# Antibody Fv variants against a Nosematidae SUI1 domain-containing protein

The target is a SUI1 domain-containing protein from Nosematidae.

Target sequence: MENGLSEQEIKLIKIKVQHVRNKKITKIENIPSGDCDRVLDILKKKMACGGSKHADGTIQIQGDKTHTDIVNIIKTLVEGCRVEMNGRVS

Starting Fv, with heavy chain (HC) and light chain (LC) each numbered sequentially: VH: EVKLEESGGGLVQPGGSMKLSCATSGFTFEYYAMDWVRQSPEKGLEWVAEIESEFFDYATYYAESVKGRFTISRDDSKRRVYLQMNTLRAEDTGIYYCTGFDYEIGGFAYWGQGTLVTVSA VL: DVVMTQTPLSLPVSLGNQASISCRSSQSLVNSSGETFLHWYLQKPGQSPKLLIYKVSNRASGVPDRFSGSGSGTDFTLKISRVEAEDLGVYFCSQTYNDVSTFGSGTKLEIK

Modelled complex:
Amino acid sequence: MENGLSEQEIKLIKIKVQHVRNKKITKIENIPSGDCDRVLDILKKKMACGGSKHADGTIQIQGDKTHTDIVNIIKTLVEGCRVEMNGRVS
Amino acid sequence: EVKLEESGGGLVQPGGSMKLSCATSGFTFEYYAMDWVRQSPEKGLEWVAEIESEFFDYATYYAESVKGRFTISRDDSKRRVYLQMNTLRAEDTGIYYCTGFDYEIGGFAYWGQGTLVTVSA
Amino acid sequence: DVVMTQTPLSLPVSLGNQASISCRSSQSLVNSSGETFLHWYLQKPGQSPKLLIYKVSNRASGVPDRFSGSGSGTDFTLKISRVEAEDLGVYFCSQTYNDVSTFGSGTKLEIK
């Protein structure tokens, strides 16, 4: 039996906006645990906003960043990933 | 185990001042907005003040009945929230609860046991 | 401020029977994302309030499935399908739609 043909996991990173009262945050899910700190630091710097990492590995950043270049930034930082945002995968 | 423990309540005369403290543990404090909610027989449950997490620049909000007299603050390194109450009035009498506001729930997820504040001559 | 009106104020019930509590808000609690910021709390005797149901119908962690919430817009209902002794206390509805959160006056659930 051939070893592991196409068993590579495609990382599906999900980006969504959470609305609380009149406030918005951008949640980024499924970032590999080894990449979370680096991704968070770069996003905070590029977006000039606050952010944090949850215990479950979810990254949150201040505001609605779905109208920025965030998808391309994530793809650059997490090699081989796909990104789902607003029901669209790219 | 999530714990919120209020302290600093007691008897105070009208016009006096008092500072409440809330010690927290068992959850990631810096991710939560923190609120004070009070309870009295006359008014039931009444939201008093909120301080947002760092995500929202620690913005503060107050009920109109306490605006200008009360100040909420937090110390994320100590996982504590405070309520400085000045110019106290009889209608401020009640049990004061420290609460953790969860942004995903959109509401008060955690409550302390409360501390009694009595404003009486 | 958003006024939250609960009925009834007192609800005697036999163990094992269904209980139903109504909450009405003076305005819609639905935000621009379609989420509804209506919650239910239970305060047992001598205790602080505890979250029971959030955003109309979502049970908080550890809440039994005999509790269910429903409603839309301004009209909401909490149902307990089979009341047990540990369900006794005062139930509050609450809104967190805007910056000023408000609570209903409470419904005391007690054994008939």
């Amino acid at each position: 039996m051939e070893n592991g043909l196409s068993e590579q996991e495609i990382k599906l990173i999900k980006i969504k906006v959470q609305h609380v009262r009149n406030k918005k945050i951008t949640k980024i899910e499924n970032i590999p645990s080894g990449d979370c700190d680096r991704v968070l630091d770069i996003l905070k710097k590029k977006m000039a906003c606050g952010g944090s990492k949850h215990a479950d590995g979810t990254i949150q950043i201040q505001g609605d960043k779905t109208h920025t270049d965030i998808v391309n930034i994530i793809k650059t930082l997490v090699e081989g990933c796909r990104v789902e945002m607003n029901g669209r995968v790219s | 185990e999530v714990k919120l423990e209020e302290s600093g309540g007691g008897l105070v005369q009208p016009g006096g001042s008092m500072k409440l403290s809330c010690a927290t543990s068992g959850f990631t404090f810096e991710y939560y907005a923190m609120d004070w909610v009070r309870q009295s027989p006359e008014k039931g449950l009444e939201w008093v003040a909120e301080i947002e997490s760092e995500f929202f620049d620690y913005a503060t909000y107050y009920a109109e009945s306490v605006k200008g007299r009360f100040t909420i603050s937090r110390d994320d390194s100590k996982r504590r929230v405070y309520l400085q109450m000045n110019t106290l009035r009889a209608e401020d009498t009640g049990i004061y609860y420290c609460t953790g506001f969860d942004y995903e729930i959109g509401g008060f997820a955690y409550w302390g046991q409360g501390t009694l504040v009595t404003v009486s001559a | 401020d958003v006024v939250m009106t609960q009925t009834p104020l007192s609800l005697p019930v036999s163990l094992g029977n269904q209980a139903s509590i109504s909450c009405r808000s003076s305005q819609s609690l639905v935000n621009s994302s379609g989420e509804t910021f209506l919650h239910w709390y239970l305060q047992k005797p001598g205790q602080s309030p505890k979250l029971l149901i959030y955003k109309v119908s979502n049970r908080a962690s550890g809440v039994p499935d005999r509790f269910s919430g429903s409603g839309s817009g301004t009209d909401f209902t909490l149902k307990i399908s089979r009341v047990e002794a540990e369900d006794l206390g005062v139930y509050f509805c609450s809104q967190t739609y805007n910056d000023v959160s408000t609570f209903g006056s409470g419904t005391k659930l007690e054994i008939k």

All structures and effects described here come from computer models, and none has been checked by experiment.

## The antibody's CDR loops

Mutant 1 changes HC Y to F at position 31, E to R at 104 and G to L at 106, and is predicted to bind worse than the starting design. CDR-H1 loses a hydroxyl, while CDR-H3 gains bulk and reverses a charge. Neither design has a reliable placement on the target, so contacts cannot explain the difference.

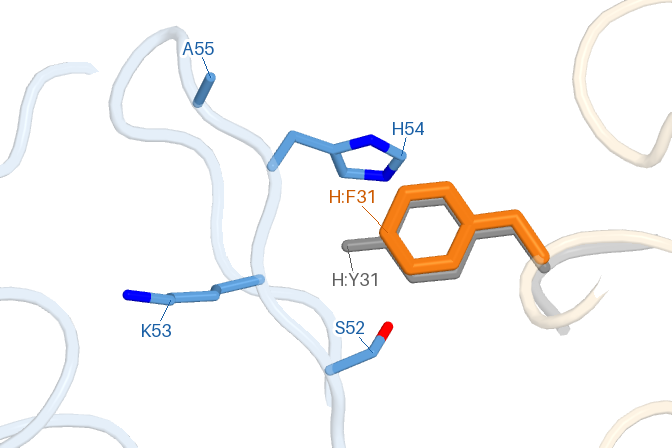
HC Y to F at position 31 near target S52, K53 and H54, with the old side chain gray, the new one orange and target residues blue. Only one of the repeated predictions is pictured each time, with dashes for its possible hydrogen bonds; only those that persist from model to model count as bonds in the text.

Mutant 2 combines HC F to P at position 101 with LC T to Y at 96 and S to Y at 101. Predicted binding is essentially unchanged. A proline in CDR-H3 and two new rings in CDR-L3 leave the docking uncertain, and the start remains the running best.

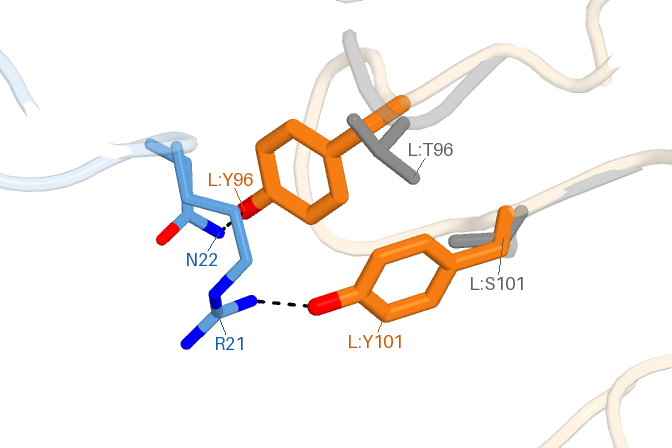
LC T to Y at position 96 and S to Y at 101 near target R21 and N22, with the old binder overlaid on the new pose.

Mutant 3, with HC F to G at position 101 and Y to D at 103, is a poorer predicted binder. It strips two aromatic rings from CDR-H3, but there are no trustworthy contacts to show whether lost packing is responsible.

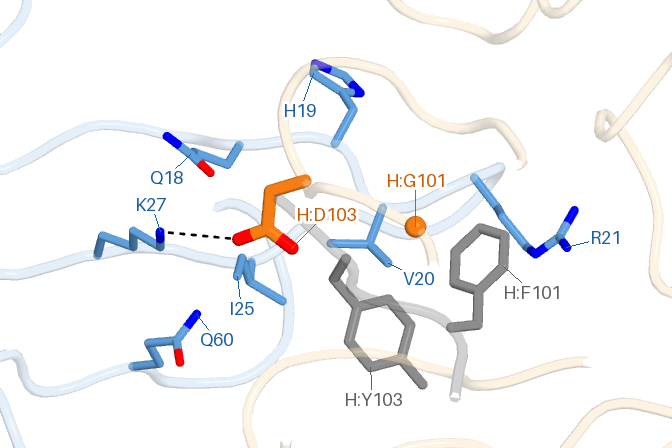
HC F to G at position 101 and Y to D at 103, with target residues including Q18, V20 and R21.

In mutant 4, HC Y to E at position 31 and G to Y at 106 are predicted to destabilize the complex. CDR-H1 gains an acid and CDR-H3 trades a flexible glycine for a ring. The binding mode is still unresolved, so the cause is unclear.

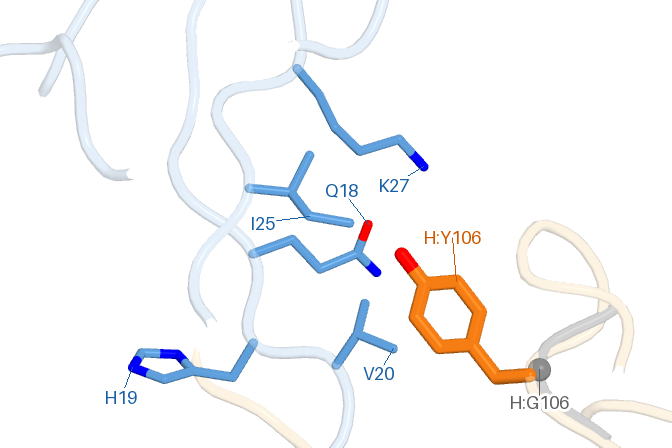
HC G to Y at position 106 near target Q18, H19 and V20, with the old binder overlaid on the new pose.

Mutant 5 carries HC F to K at position 55, plus LC S to D at 33 and E to R at 35, and is predicted to bind worse. These mutations rearrange charge across CDR-H2 and CDR-L1, again without a dependable model of the complex. The start stays the running best.

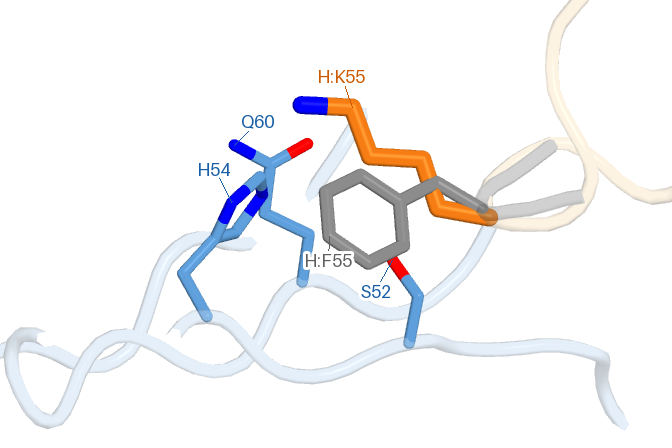
HC F to K at position 55 near target S52, H54 and Q60, with the old binder overlaid on the new pose.

## CDR-H2 and the CDR3 loops

Mutant 6 pairs HC E to D at position 52 with LC Y to L at 97 and is a far better predicted binder. A defined pose now emerges, in which HC D52 forms a salt bridge with target K23 and LC L97 grazes target R21. Aspartate keeps glutamate's charge on a shorter side chain, which may suit the distance to the lysine, although the two mutations cannot be credited separately. Both are carried forward in the new running best.

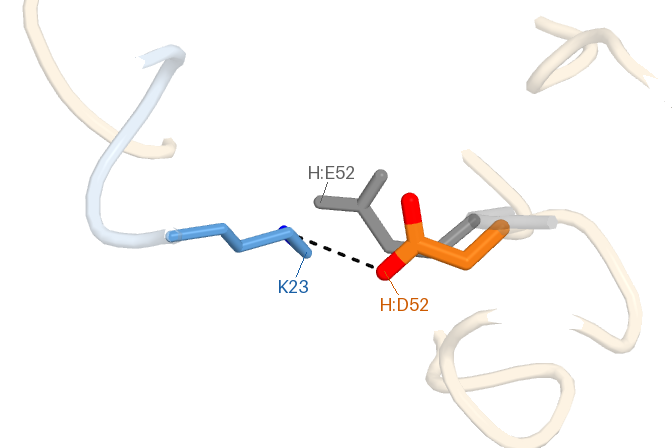
HC E to D at position 52, with target K23.

Mutant 7 changes HC Y to D at position 103 and reverts LC L to Y at 97. It is predicted to bind far worse. In the running best, HC Y103 rests against target V20, and its backbone hydrogen-bonds to target Q18. The mutant has no settled pose. Aspartate is a poor partner for a nonpolar valine, but the restored LC tyrosine could also contribute.

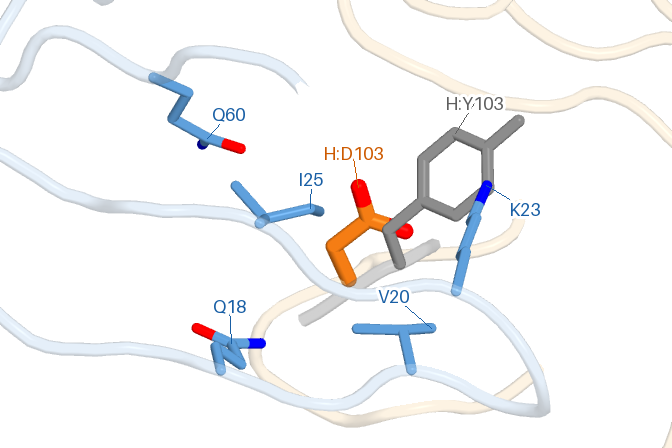
HC Y to D at position 103, with target residues including Q18 and V20.

With LC L to W at position 97 and N to Q at 98, mutant 8 is a poorer predicted binder. Local contacts look much the same: LC W97 only brushes target R21, and LC Q98 keeps the backbone hydrogen bond to it. Elsewhere, HC D35 loses its salt bridge to that arginine. The larger side chains may shift the fit around it while adding no useful contact.

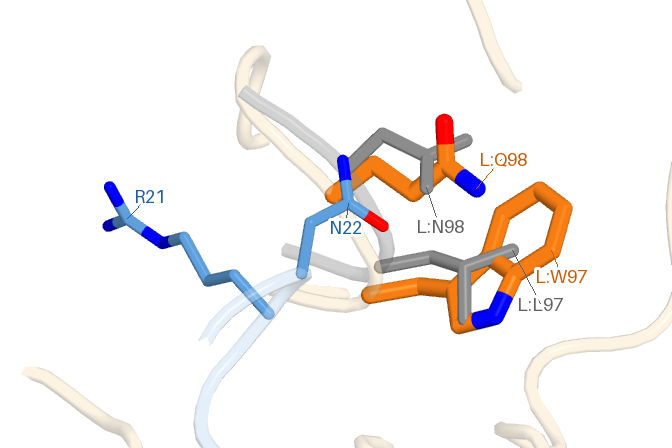
LC L to W at position 97 and N to Q at 98, with target R21 and N22.

## HC aromatic positions and their surroundings

Mutant 9 makes HC Y to T at position 31 and D to Y at 35, and is predicted to destabilize the complex greatly. In the running best, HC Y31 hydrogen-bonds to the backbone of target K53 and lies against target H54, while HC D35 pairs with target R21. The mutant cannot be placed reliably. Swapping an acid for a bulky ring beside the arginine is a plausible cause, though neither mutation is isolated.

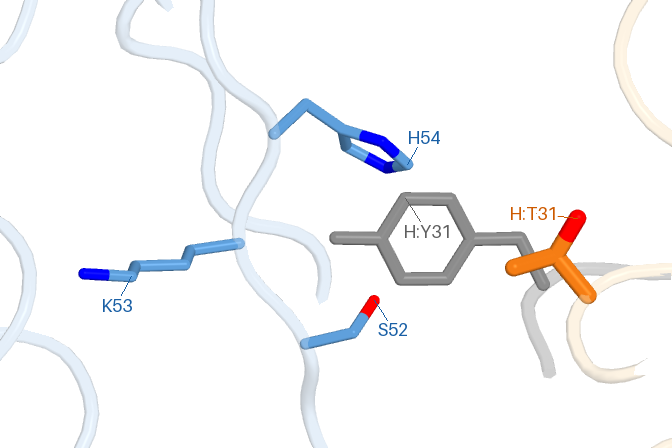
HC Y to T at position 31, with target S52, K53 and H54.

HC F to Q at position 101 and LC T to W at 96 make mutant 10 a much poorer predicted binder. HC F101 had packed against target V20 and R21, with LC T96 just reaching the arginine, and now the docking becomes uncertain. Glutamine may offer too little nonpolar surface, or tryptophan may crowd the arginine.

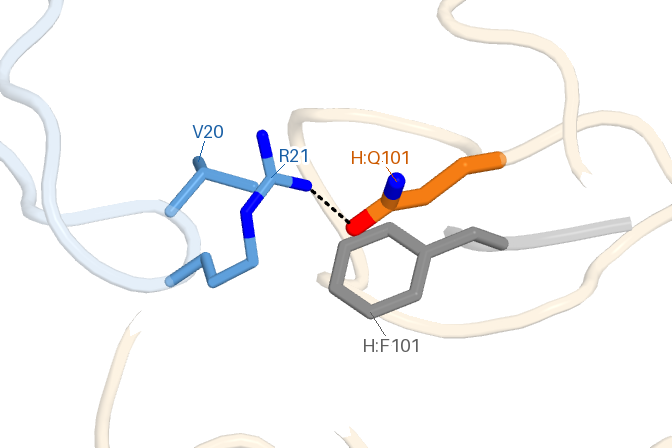
HC F to Q at position 101, with target V20 and R21.

Mutant 11, HC F to H at position 55 with LC V to L at 100, is predicted to bind much worse. HC F55 had covered a largely β-strand patch comprising target I25, G50, G51, Q60, I61 and Q62, whereas LC V100 only skimmed target R21. No clear pose survives. Glycines leave backbone exposed for a flat ring to lie on, and the smaller, more polar histidine may cover it less well, though the LC mutation could share the cost. Mutant 6 remains the running best.

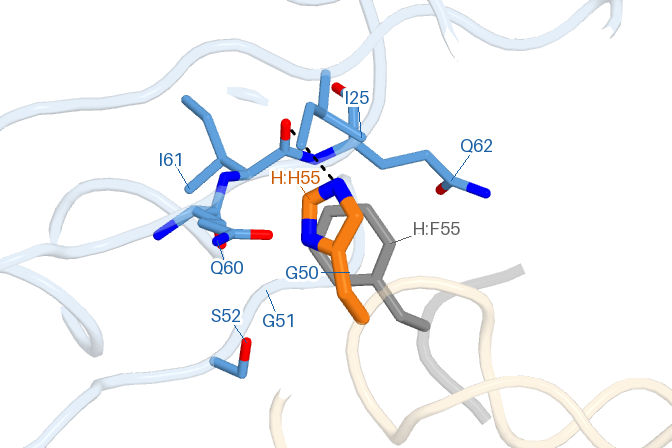
HC F to H at position 55, with target residues including I25, G50, G51 and Q62.

## CDR-L1 and the target's H19–N22 stretch

Mutant 12 brings together HC Y to N at position 31, LC S to G at 32 and LC F to Y at 37, and is predicted to bind better. HC N31 gives up the tyrosine's hydrogen bond and packing, keeping only light contact with target S52, K53 and H54. LC G32, like the serine, hardly reaches target H19.

Where LC F37 packed against target V20, Y37 hydrogen-bonds to the backbone of target H19. The unmutated LC N31 also gains a bond to that backbone, while HC Y61 loses one to target K23. Better anchoring of CDR-L1, helped by the new hydroxyl, may outweigh the losses. All three mutations enter the running best.

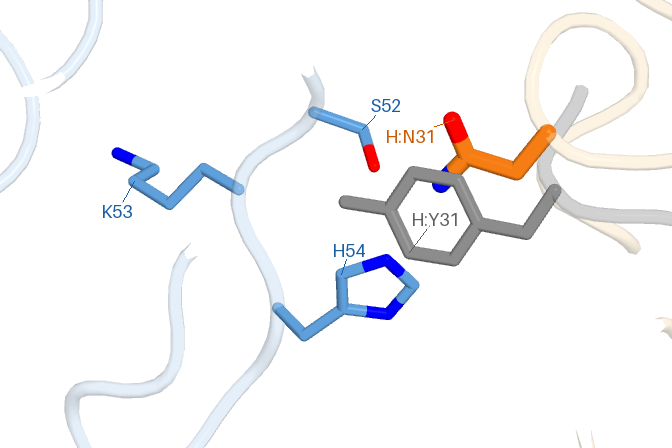
HC Y to N at position 31, with target S52, K53 and H54.

In mutant 13, HC F to L at position 101 and LC S to G at 33 are predicted to stabilize the complex. HC L101 retains packing against target R21 but not V20, and LC G33 has less contact with target H19 than the serine did. LC N31 and Y37 now hydrogen-bond to the backbone of target R21, and Y37 also packs against that residue.

The salt bridges from HC D35 to target R21 and from HC E104 to target K27 disappear, as does the HC Y103 backbone bond to target Q18. The smaller side chains may let CDR-L1 settle around the arginine, compensating for these losses. This becomes the running best, with both mutations kept.

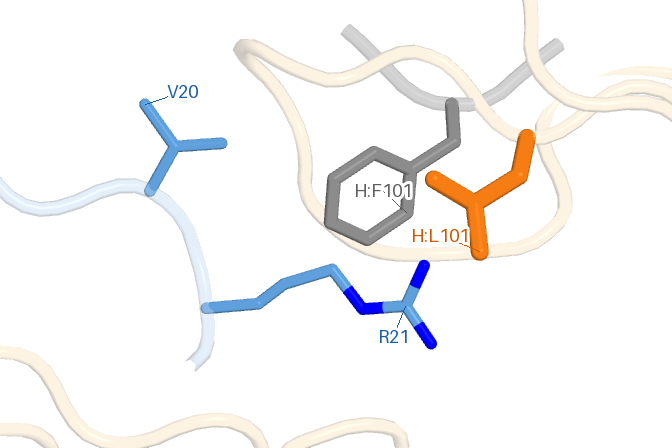
HC F to L at position 101, with target V20 and R21.

Mutant 14 changes LC N to L at position 31, G to A at 33 and L to A at 97, and is a far poorer predicted binder. LC L31 packs against target R21 but lacks the amide that bonded to its backbone. LC A33 stays at the fringe of target H19. At LC 97, a backbone-to-backbone hydrogen bond with target N22 gives way to a faint contact. Alanine has the same backbone groups as leucine, so the loop has probably shifted. The lost hydrogen bonds are a likely explanation.

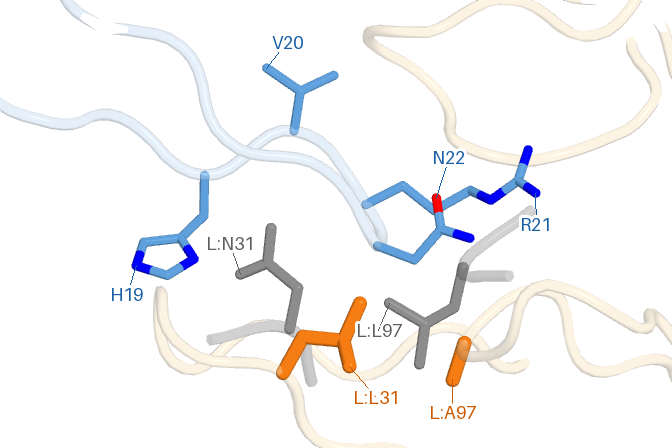
LC N to L at position 31 and L to A at 97, with target H19, V20, R21 and N22.

Mutant 15 combines HC F to K at position 56 with LC N to W at 31 and Y to T at 37, and is predicted to bind far worse. HC F56 had packed against target K23, I25 and Q62, and both LC residues had bonded to the backbone of target R21. The model no longer finds a convincing pose. Lysine may be repelled by target K23, tryptophan may not fit, and threonine is probably too short to replace tyrosine.

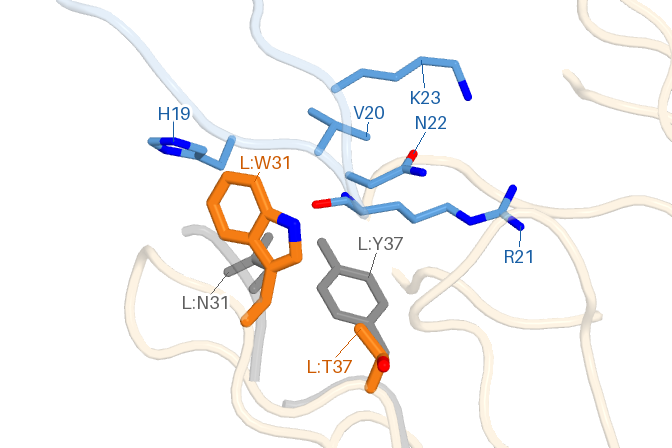
LC N to W at position 31 and Y to T at 37 near target R21 and N22, with the mutant overlaid on the earlier design's pose.

## The resulting interface

Mutant 13 is the best design overall and a far better predicted binder than the start, although its interface is modelled with only moderate confidence. It carries HC N31, D52 and L101, and LC G32, G33, Y37 and L97.

Final sequence: VH: EVKLEESGGGLVQPGGSMKLSCATSGFTFENYAMDWVRQSPEKGLEWVAEIDSEFFDYATYYAESVKGRFTISRDDSKRRVYLQMNTLRAEDTGIYYCTGLDYEIGGFAYWGQGTLVTVSA VL: DVVMTQTPLSLPVSLGNQASISCRSSQSLVNGGGETYLHWYLQKPGQSPKLLIYKVSNRASGVPDRFSGSGSGTDFTLKISRVEAEDLGVYFCSQTLNDVSTFGSGTKLEIK

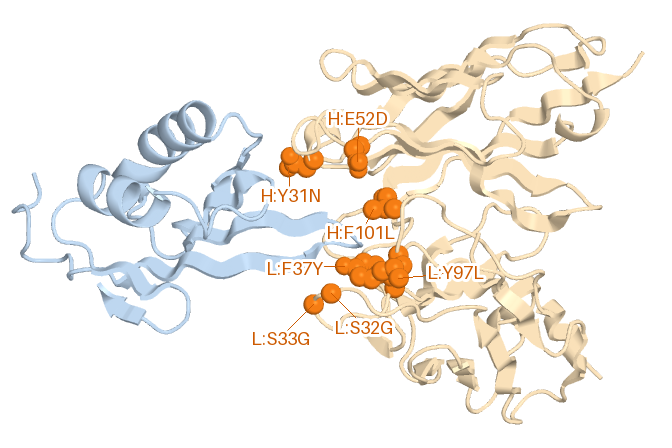
The whole final complex, with the target pale blue, the binder pale orange and side chains that differ from the start as orange spheres.

## What the predictions favor for this target

The predictions favor surrounding target R21 with an acid at HC E50, nonpolar packing from HC L101, and side chains that hydrogen-bond to its backbone at LC N31 and Y37. CDR-L3 contributes mostly through its main chain, with LC T96 and N98 bonding to target R21 and LC L97 to target N22, which LC D99 also engages.

Target K23 appears to suit a short acid at HC 52. The phenylalanines at HC 55 and 56 cover the neighboring surface around target I25, G50–S52 and Q60–Q62, while HC Y103 covers target V20. Glycines at LC 32 and 33 accompany the predicted gains. The HC Y31 contacts and the HC D35 salt bridge appear dispensable when other contacts compensate.

The models argue against polar or charged replacements at HC 55, 56, 101 and 103, a ring at HC 35, added bulk in CDR-L3, and loss of the hydrogen-bonding side chains at LC 31 and 37. Because every mutant combines mutations, these preferences for individual positions remain inferences.